Substitutions in a minibinder against the CATRA system-associated protein

The target is the CATRA system-associated protein from Micromonospora, possibly a single domain of it.

Target sequence: MPDHSLPVDLLDDLRNVLDDMDVWRLDPGGWADIDTLLERVAASLAAGATHEFRDAVADLEWSGPTKVKSADSGATGRQPPKIREKVTRLKDTLESPKQSGQGKPSGESGGR

Starting binder sequence: SSLFIKIVKKVLKPLVDELVKEAKKGKITRREGRRILKSNQDFFLSLVDDPELQKEVEKEAKKALKEFLDKLDEN

The two are predicted to dock like this:
Amino acid sequence: MPDHSLPVDLLDDLRNVLDDMDVWRLDPGGWADIDTLLERVAASLAAGATHEFRDAVADLEWSGPTKVKSADSGATGRQPPKIREKVTRLKDTLESPKQSGQGKPSGESGGR
Amino acid sequence: SSLFIKIVKKVLKPLVDELVKEAKKGKITRREGRRILKSNQDFFLSLVDDPELQKEVEKEAKKALKEFLDKLDEN
Repeated sequence: MPDHSLPVDLLDDLRNVLDDMDVWRLDPGGWADIDTLLERVAASLAAGATHEFRDAVADLEWSGPTKVKSADSGATGRQPPKIREKVTRLKDTLESPKQSGQGKPSGESGGR
Repeated sequence: SSLFIKIVKKVLKPLVDELVKEAKKGKITRREGRRILKSNQDFFLSLVDDPELQKEVEKEAKKALKEFLDKLDEN
């Protein structure tokens, strides 16, 4: 169907990076970089821009902590609430658009 | 120091070509190629303590990453 705008492998890459981020500890500058990259991911996902999405996800993955420089020289922390909100929206988007979805679901009888 | 960066470039350029070749054959995935390139970045970073050299290593490794992805997406 014409609604597949991004390869499944790239979407899977994003999901893996987002899951990894749950345990990342970065200084505030690192999280600011992540914030910018998440905006690029969201924009490219919405536009179906495969090249930009590929690059943004790769850059996001690349921005994670490294074991070689684990000698913490500054205050690091878990993902801030602003980042968590963006991660949640992206994960919801990855789950919501049904790749097997032909047309709109009908007969929704109950919410939760 | 500039000699060290020349060595980094000399290692990364043929590595990118090899990874593209293996990925197009299906011997490695795109993610595995990215991981190998990041492992090489981390290795070179472990060899230097100078923050300016570390920034240059990161620049070269990220350039290699983008070349890998670009070449893999080309026919």

All structures and binding outcomes here are computed predictions, not laboratory measurements.

1. L69E replaces a leucine in the binder's third helix that rests against target Arg54 and shares a backbone hydrogen bond with it. As far as predicted binding goes, the substitution is detrimental, and the starting design remains the current lead. Glu69 keeps those contacts, but binder Lys66 loses target Asp55 and Asp59, and binder Gln41 loses its hydrogen bond to target Trp62. A new negative charge may be unwelcome near these aspartates.

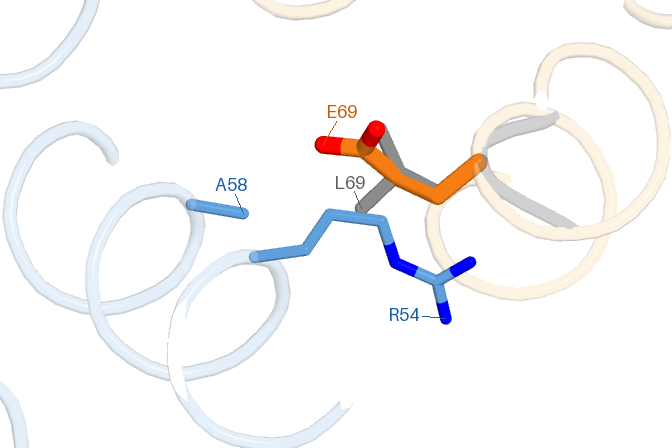
L69E beside target Arg54 and Ala58, with the old binder laid onto the new pose, the old side chain gray, the new one orange and target residues blue. Throughout, dashed lines are the polar contacts of just the one model drawn; a bond that most other predictions lack is treated as absent in the text.

2. R31V changes an arginine in the binder's second helix that lies against target Asn16. Once it is introduced, the predicted interaction weakens, so Arg31 stays. Val31 only grazes target Asp13, probably because it is too short to reach the surface that arginine covers.

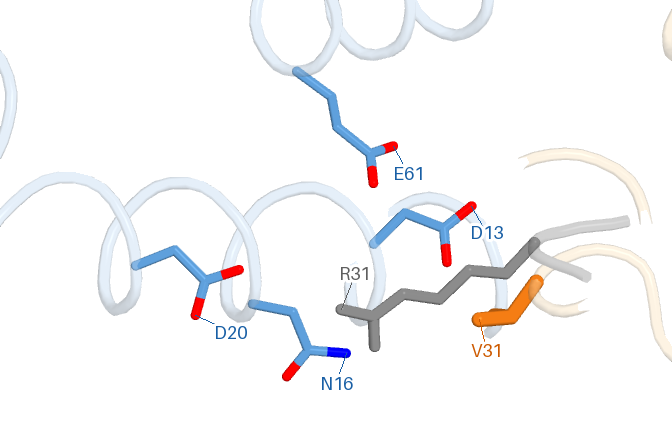
R31V with target Asp13, Asn16, Asp20 and Glu61.

3. This mutant combines D42E in helix 2 with Q54F and D73E in helix 3. Binder Asp42 brushes target Thr66 and Val68, Gln54 hydrogen-bonds to target Lys69, and Asp73 forms a salt bridge with target Arg54. The modeled complex suggests that the combination tightens binding, and it becomes the current lead. Glu42 reaches target Lys67, Phe54 lies along the target loop from Val68 to Ser70, and Glu73 keeps the salt bridge while adding a hydrogen bond to target His51. Longer acids and a broad ring plausibly cover more surface, though no single substitution can be credited.

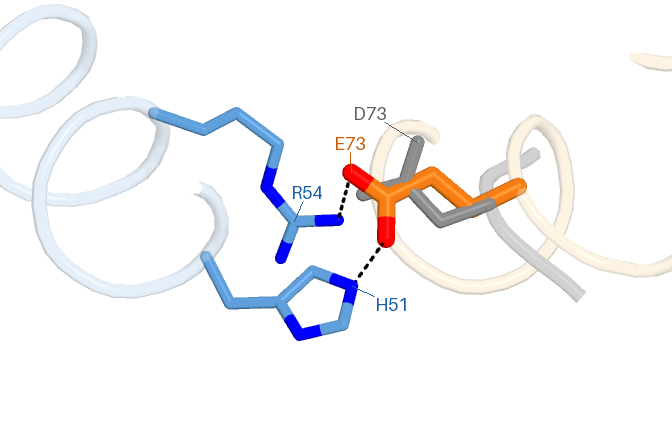
D73E with target His51 and Arg54.

4. R30V, R31Q and Q41V all fall in binder helix 2, where Arg30 pairs with target Asp13, Arg31 touches target Asn16, and Gln41 leans on target Trp62. Their predicted effect on binding, judged against the current lead, is a large reduction, and none is kept. The binder cannot be placed reliably, so its new contacts are unknown. Removing positive charge opposite an acidic target helix is one possible cause.

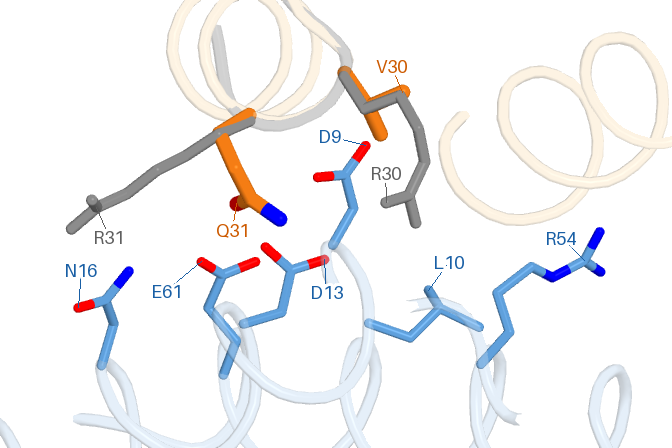
R30V and R31Q, laid onto the earlier design's pose, near target Asp9, Asp13, Asn16 and Arg54.

5. R30V and R31L replace the same arginines, while K62L replaces a helix 3 lysine that forms a salt bridge with target Asp59. For predicted binding, the set is severely detrimental and is dropped. No dependable binding arrangement emerges. Nonpolar side chains cannot pair with the target's acids, which may explain the loss, but their individual effects are unresolved.

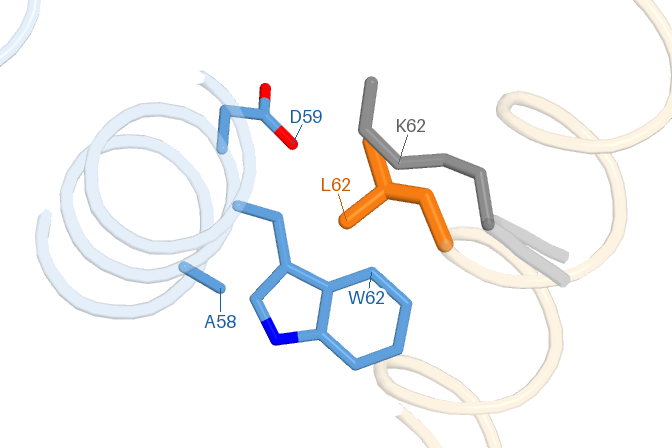
K62L with target Ala58, Asp59 and Trp62.

6. R31L, R34N and L37W alter binder helix 2, where Arg31 meets target Asn16, Arg34 bridges target Asp13 and Glu61, and Leu37 sits against target Trp62. With these in place, the predicted interaction weakens sharply, and the current lead stands. The binder's position becomes uncertain. Lost charge pairing and crowding at target Trp62 are both plausible reasons.

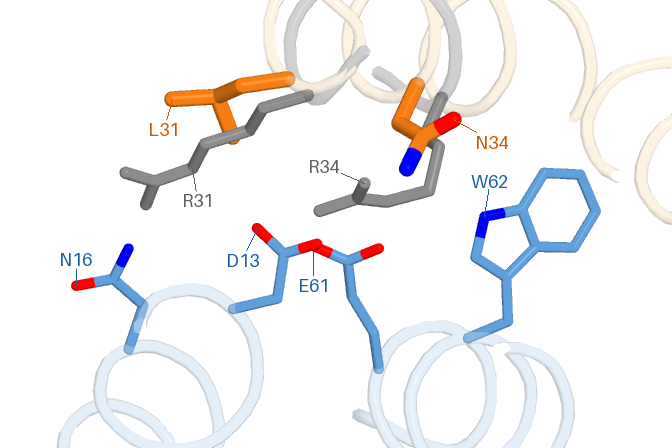
R34N and R31L, laid onto the earlier design's pose, with target Asp13, Asn16, Glu61 and Trp62.

7. D70N changes a helix 3 aspartate that forms a salt bridge with target Arg54. The model suggests looser binding than for the current lead, so Asp70 is retained. Asn70 still hydrogen-bonds to the arginine. Because the two side chains are nearly the same size, the negative charge is probably what matters.

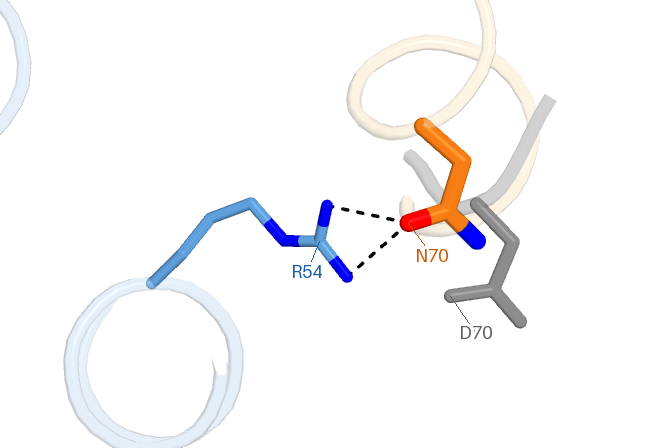
D70N with target Arg54.

8. R34W replaces the helix 2 arginine that pairs with target Asp13 and Glu61. The computed effect on binding is a reduction, and the substitution is set aside. Trp34 spreads over target Asp13, Val57, Ala58 and Glu61, and binder Arg31 picks up a salt bridge to that glutamate. The added packing apparently cannot replace a positive charge between the acids.

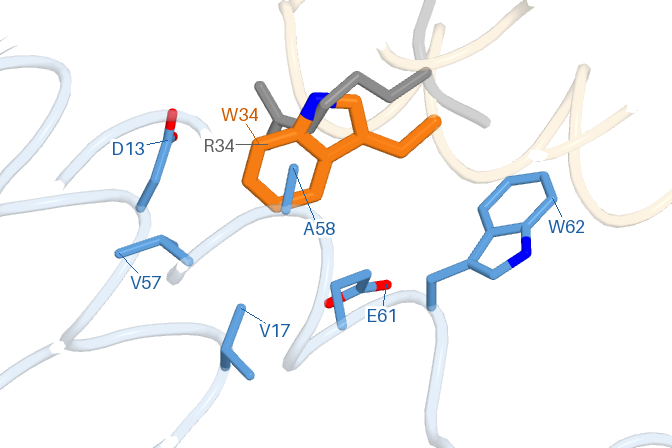
R34W with target Asp13, Val57, Ala58 and Glu61.

9. R31T and Q41V in helix 2 accompany A61Y in helix 3. Binder Arg31 touches target Asn16, while binder Gln41 and Ala61 flank target Trp62. In terms of predicted binding, the mutant is highly detrimental and goes no further. Thr31 hydrogen-bonds to the asparagine, and Val41 and Tyr61 still meet the tryptophan, but the binder shifts, pulling its Leu37 off that ring and its Phe54 off target Ser70. Tyrosine may be too bulky here, although the other substitutions could also be responsible.

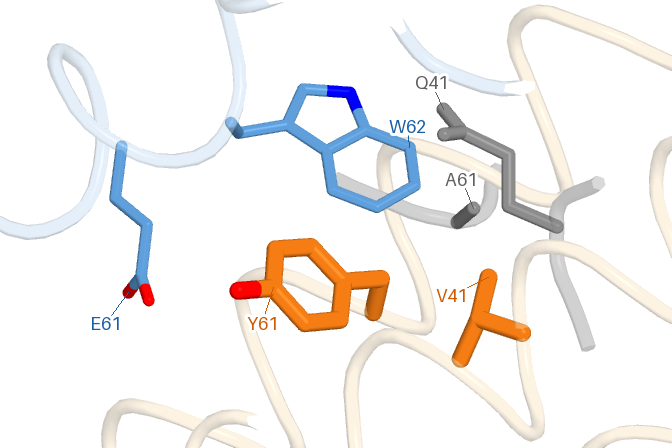
A61Y and Q41V with target Glu61 and Trp62.

10. D70W exchanges the helix 3 aspartate paired with target Arg54 for a large aromatic residue. Once it is made, the modeled interaction weakens greatly, and Asp70 stays. Trp70 lies against the arginine without a salt bridge, while binder Leu37 loses its packing and binder Lys38 its hydrogen bond at target Trp62. Bulk seems to compound the cost of losing the charge.

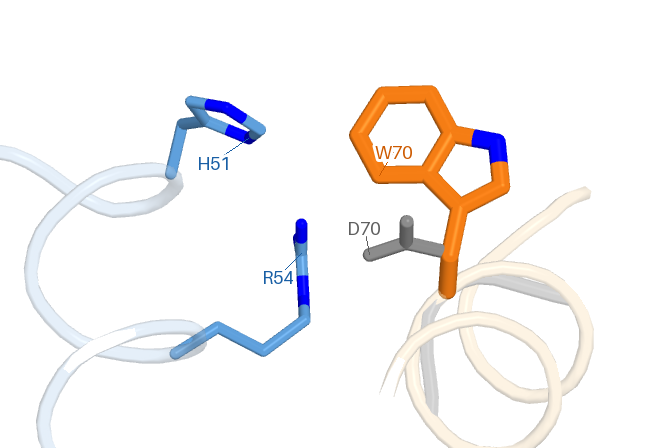
D70W with target His51 and Arg54, the old binder laid onto the new pose.

11. R31N puts a short amide in place of the helix 2 arginine beside target Asn16. The modeled complex points to much looser binding, leaving the current lead unchanged. No trustworthy placement is found. Together with R31V, this suggests that position 31 needs length, positive charge or both, though the contacts do not explain why asparagine costs so much.

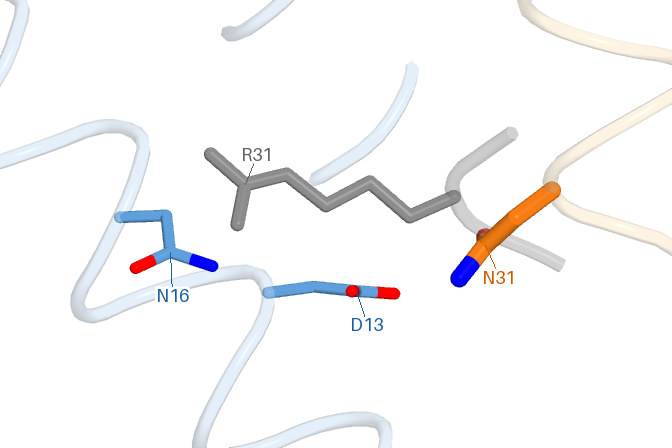
R31N with target Asp13 and Asn16.

12. K62F replaces the helix 3 lysine that pairs with target Asp59. Judged against the current lead, the predicted effect is reduced binding, and the mutant is not kept. Phe62 rests against target Asp59 and Trp62, but offers the aspartate no polar partner, which probably outweighs the new ring contact.

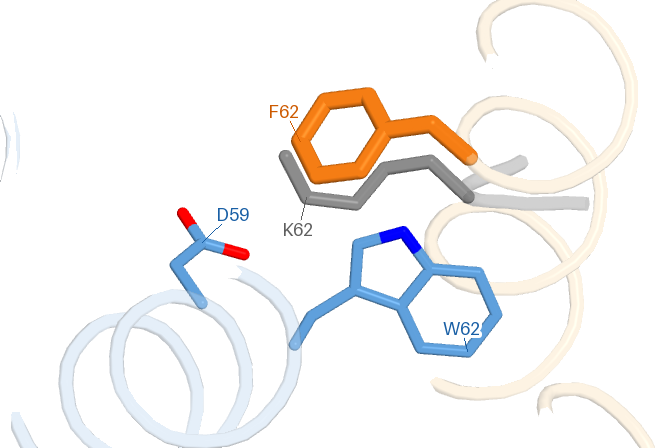
K62F with target Asp59 and Trp62.

13. L69W enlarges the helix 3 leucine lying against target Arg54. Where binding is concerned, it is predicted to be strongly detrimental, so Leu69 remains. The model cannot settle on how the proteins meet. Considered alongside L69E, the result suggests a site suited to a nonpolar side chain of moderate size.

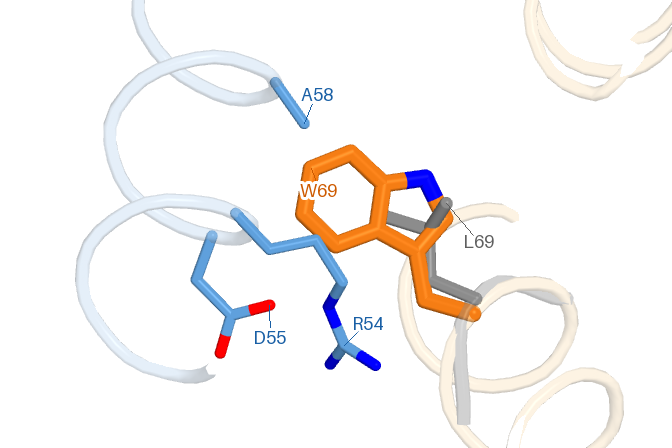
L69W, laid onto the earlier design's pose, with target Arg54, Asp55 and Ala58.

14. K62Y changes the helix 3 lysine that forms the salt bridge with target Asp59. Once it is introduced, the predicted interaction strengthens, and this mutant becomes the current lead. Tyr62 lies against target Asp59 and Trp62, as phenylalanine does, and also hydrogen-bonds to the aspartate. The hydroxyl is the likely difference, preserving a polar contact while the ring adds packing. Elsewhere, binder Arg31 gains a salt bridge to target Glu61.

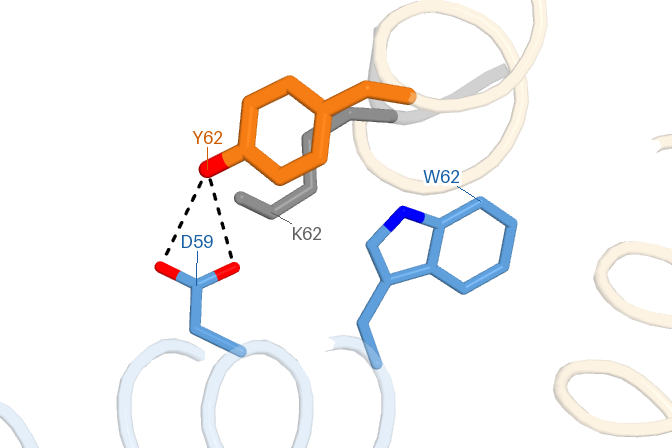
K62Y with target Asp59 and Trp62.

15. R30K changes a helix 2 arginine that, in the current lead, pairs with target Asp9 and sits near the positive charge of target Arg54. The modeled complex suggests tighter binding, and the substitution is carried forward. Lys30 keeps the salt bridge without approaching the target arginine so closely. Reduced repulsion may explain the gain, even though binder Arg35 loses its salt bridge to target Asp20 and binder Glu73 its hydrogen bond to target His51.

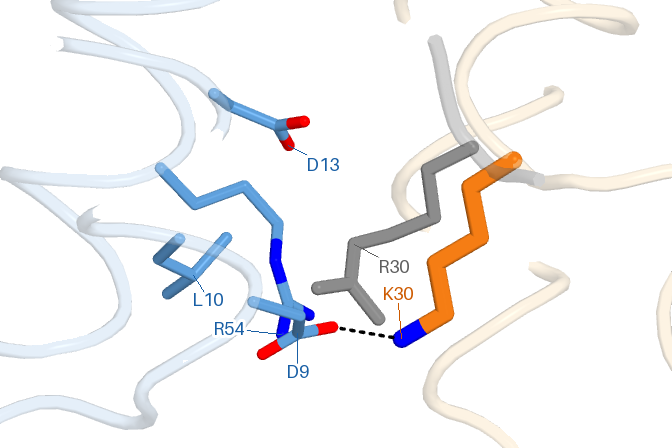
R30K with target Asp9, Leu10, Asp13 and Arg54.

16. E42D in helix 2 comes with F54H and L65M in helix 3. Binder Glu42 and Phe54 together cover the target loop from Thr66 to Ser70, and binder Leu65 touches target Trp62. The expected effect on binding is a reduction, so the current lead holds. Asp42 still engages the loop and Met65 the tryptophan, but His54 makes no lasting contact. Losing the phenylalanine's packing is a plausible cause, though this mutant does not isolate it.

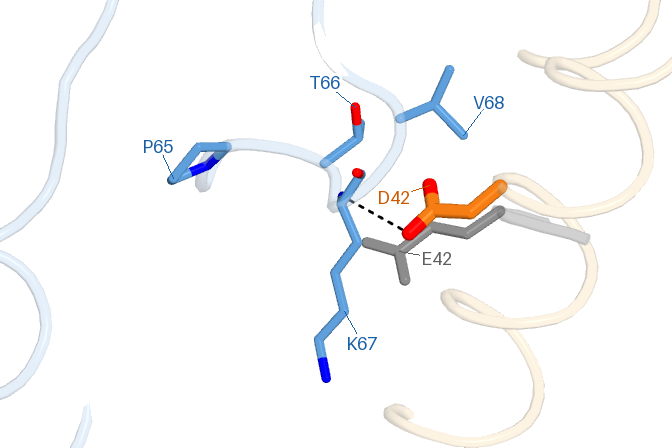
E42D with target Pro65, Thr66, Lys67 and Val68.

17. Y62K, L65G and K66Y cluster in binder helix 3, where Tyr62 meets target Asp59 and Trp62, Leu65 touches the same tryptophan, and Lys66 pairs with target Asp55 and Asp59. For computed binding, the combination is very detrimental and is discarded. Lys62 touches only the tryptophan, Gly65 scarcely reaches it, and Tyr66 trades salt bridges for packing and a hydrogen bond to target Asp59. Poorer packing, lost charge pairing and glycine's tendency to destabilize helices may all contribute.

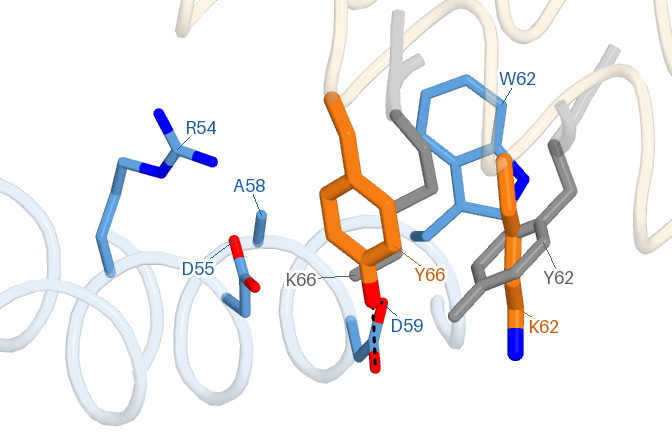
K66Y and Y62K with target Asp55, Asp59 and Trp62.

18. L65K places a charge at the helix 3 leucine that rests on target Trp62. After this substitution, the predicted interaction weakens, and Leu65 is kept. Lys65 still touches the ring and forms a salt bridge with target Asp59, but binder Lys66 loses its own bridge to that residue, and binder Asp70 comes close to the like-charged target Asp55. The new pair seems merely to displace an existing one.

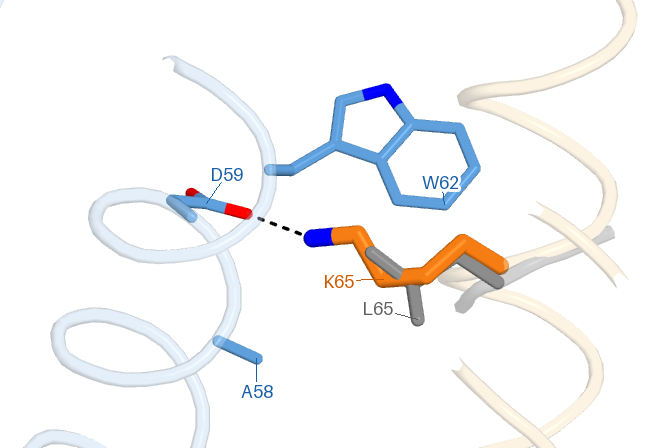
L65K with target Ala58, Asp59 and Trp62.

19. R35K changes a helix 2 arginine that has no persistent target contact in the current lead. The modeled complex suggests essentially unchanged binding, and Arg35 stays. Lys35 also stays clear of the target, which probably explains why the exchange matters little.

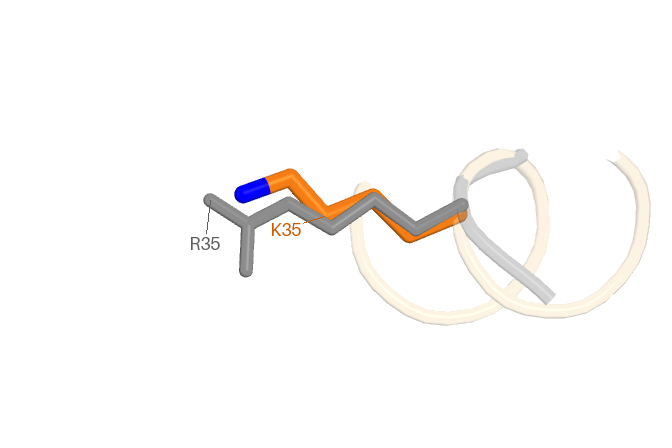
R35K, with no target residue near enough to be drawn.

The best design overall is mutant 15, which carries R30K, D42E, Q54F, K62Y and D73E. Its interface is modeled with confidence, and it is predicted to bind far better than the starting design.

Final binder sequence: SSLFIKIVKKVLKPLVDELVKEAKKGKITKREGRRILKSNQEFFLSLVDDPELFKEVEKEAYKALKEFLDKLEEN

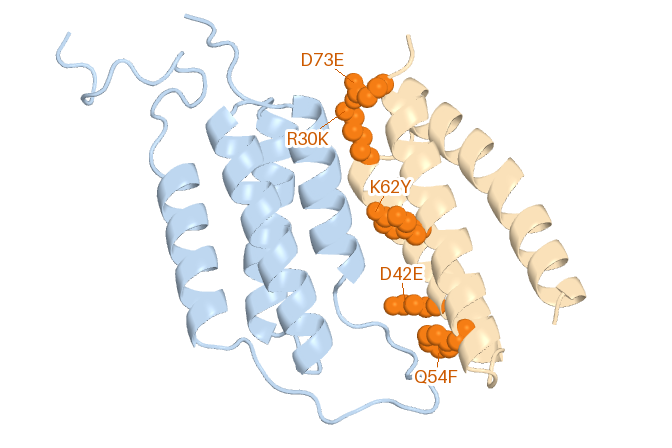
The whole final complex, with the target pale blue, the binder pale orange and side chains that differ from the start as orange spheres.

The predictions favor a binder that surrounds target Trp62, here with Leu37, Lys38, Gln41, Ala61, Tyr62 and Leu65. Binder position 62 does best with a ring that can also hydrogen-bond to target Asp59, and position 65 with a nonpolar side chain. Around this center, they favor positive residues facing the target's acids: Lys30 for target Asp9, Arg31 for target Asp20 and nearby Asn16, Arg34 for target Asp13 and Glu61, and Lys66 for target Asp55 and Asp59.

Near target Arg54, they favor leucine at binder position 69 and acids at 70 and 73, although the Asp70 salt bridge is not evident in the final model. Binder Glu42, Leu45 and Phe54 cover the target loop from Thr66 to Ser70, with the gain from Glu42, Phe54 and Glu73 established only as a group. The changes to avoid are shortening binder Arg31, removing the charge at 34 or 70, leaving 62 without a polar group, putting lysine at 65 or glutamate at 69, and placing tryptophan at 69 or 70.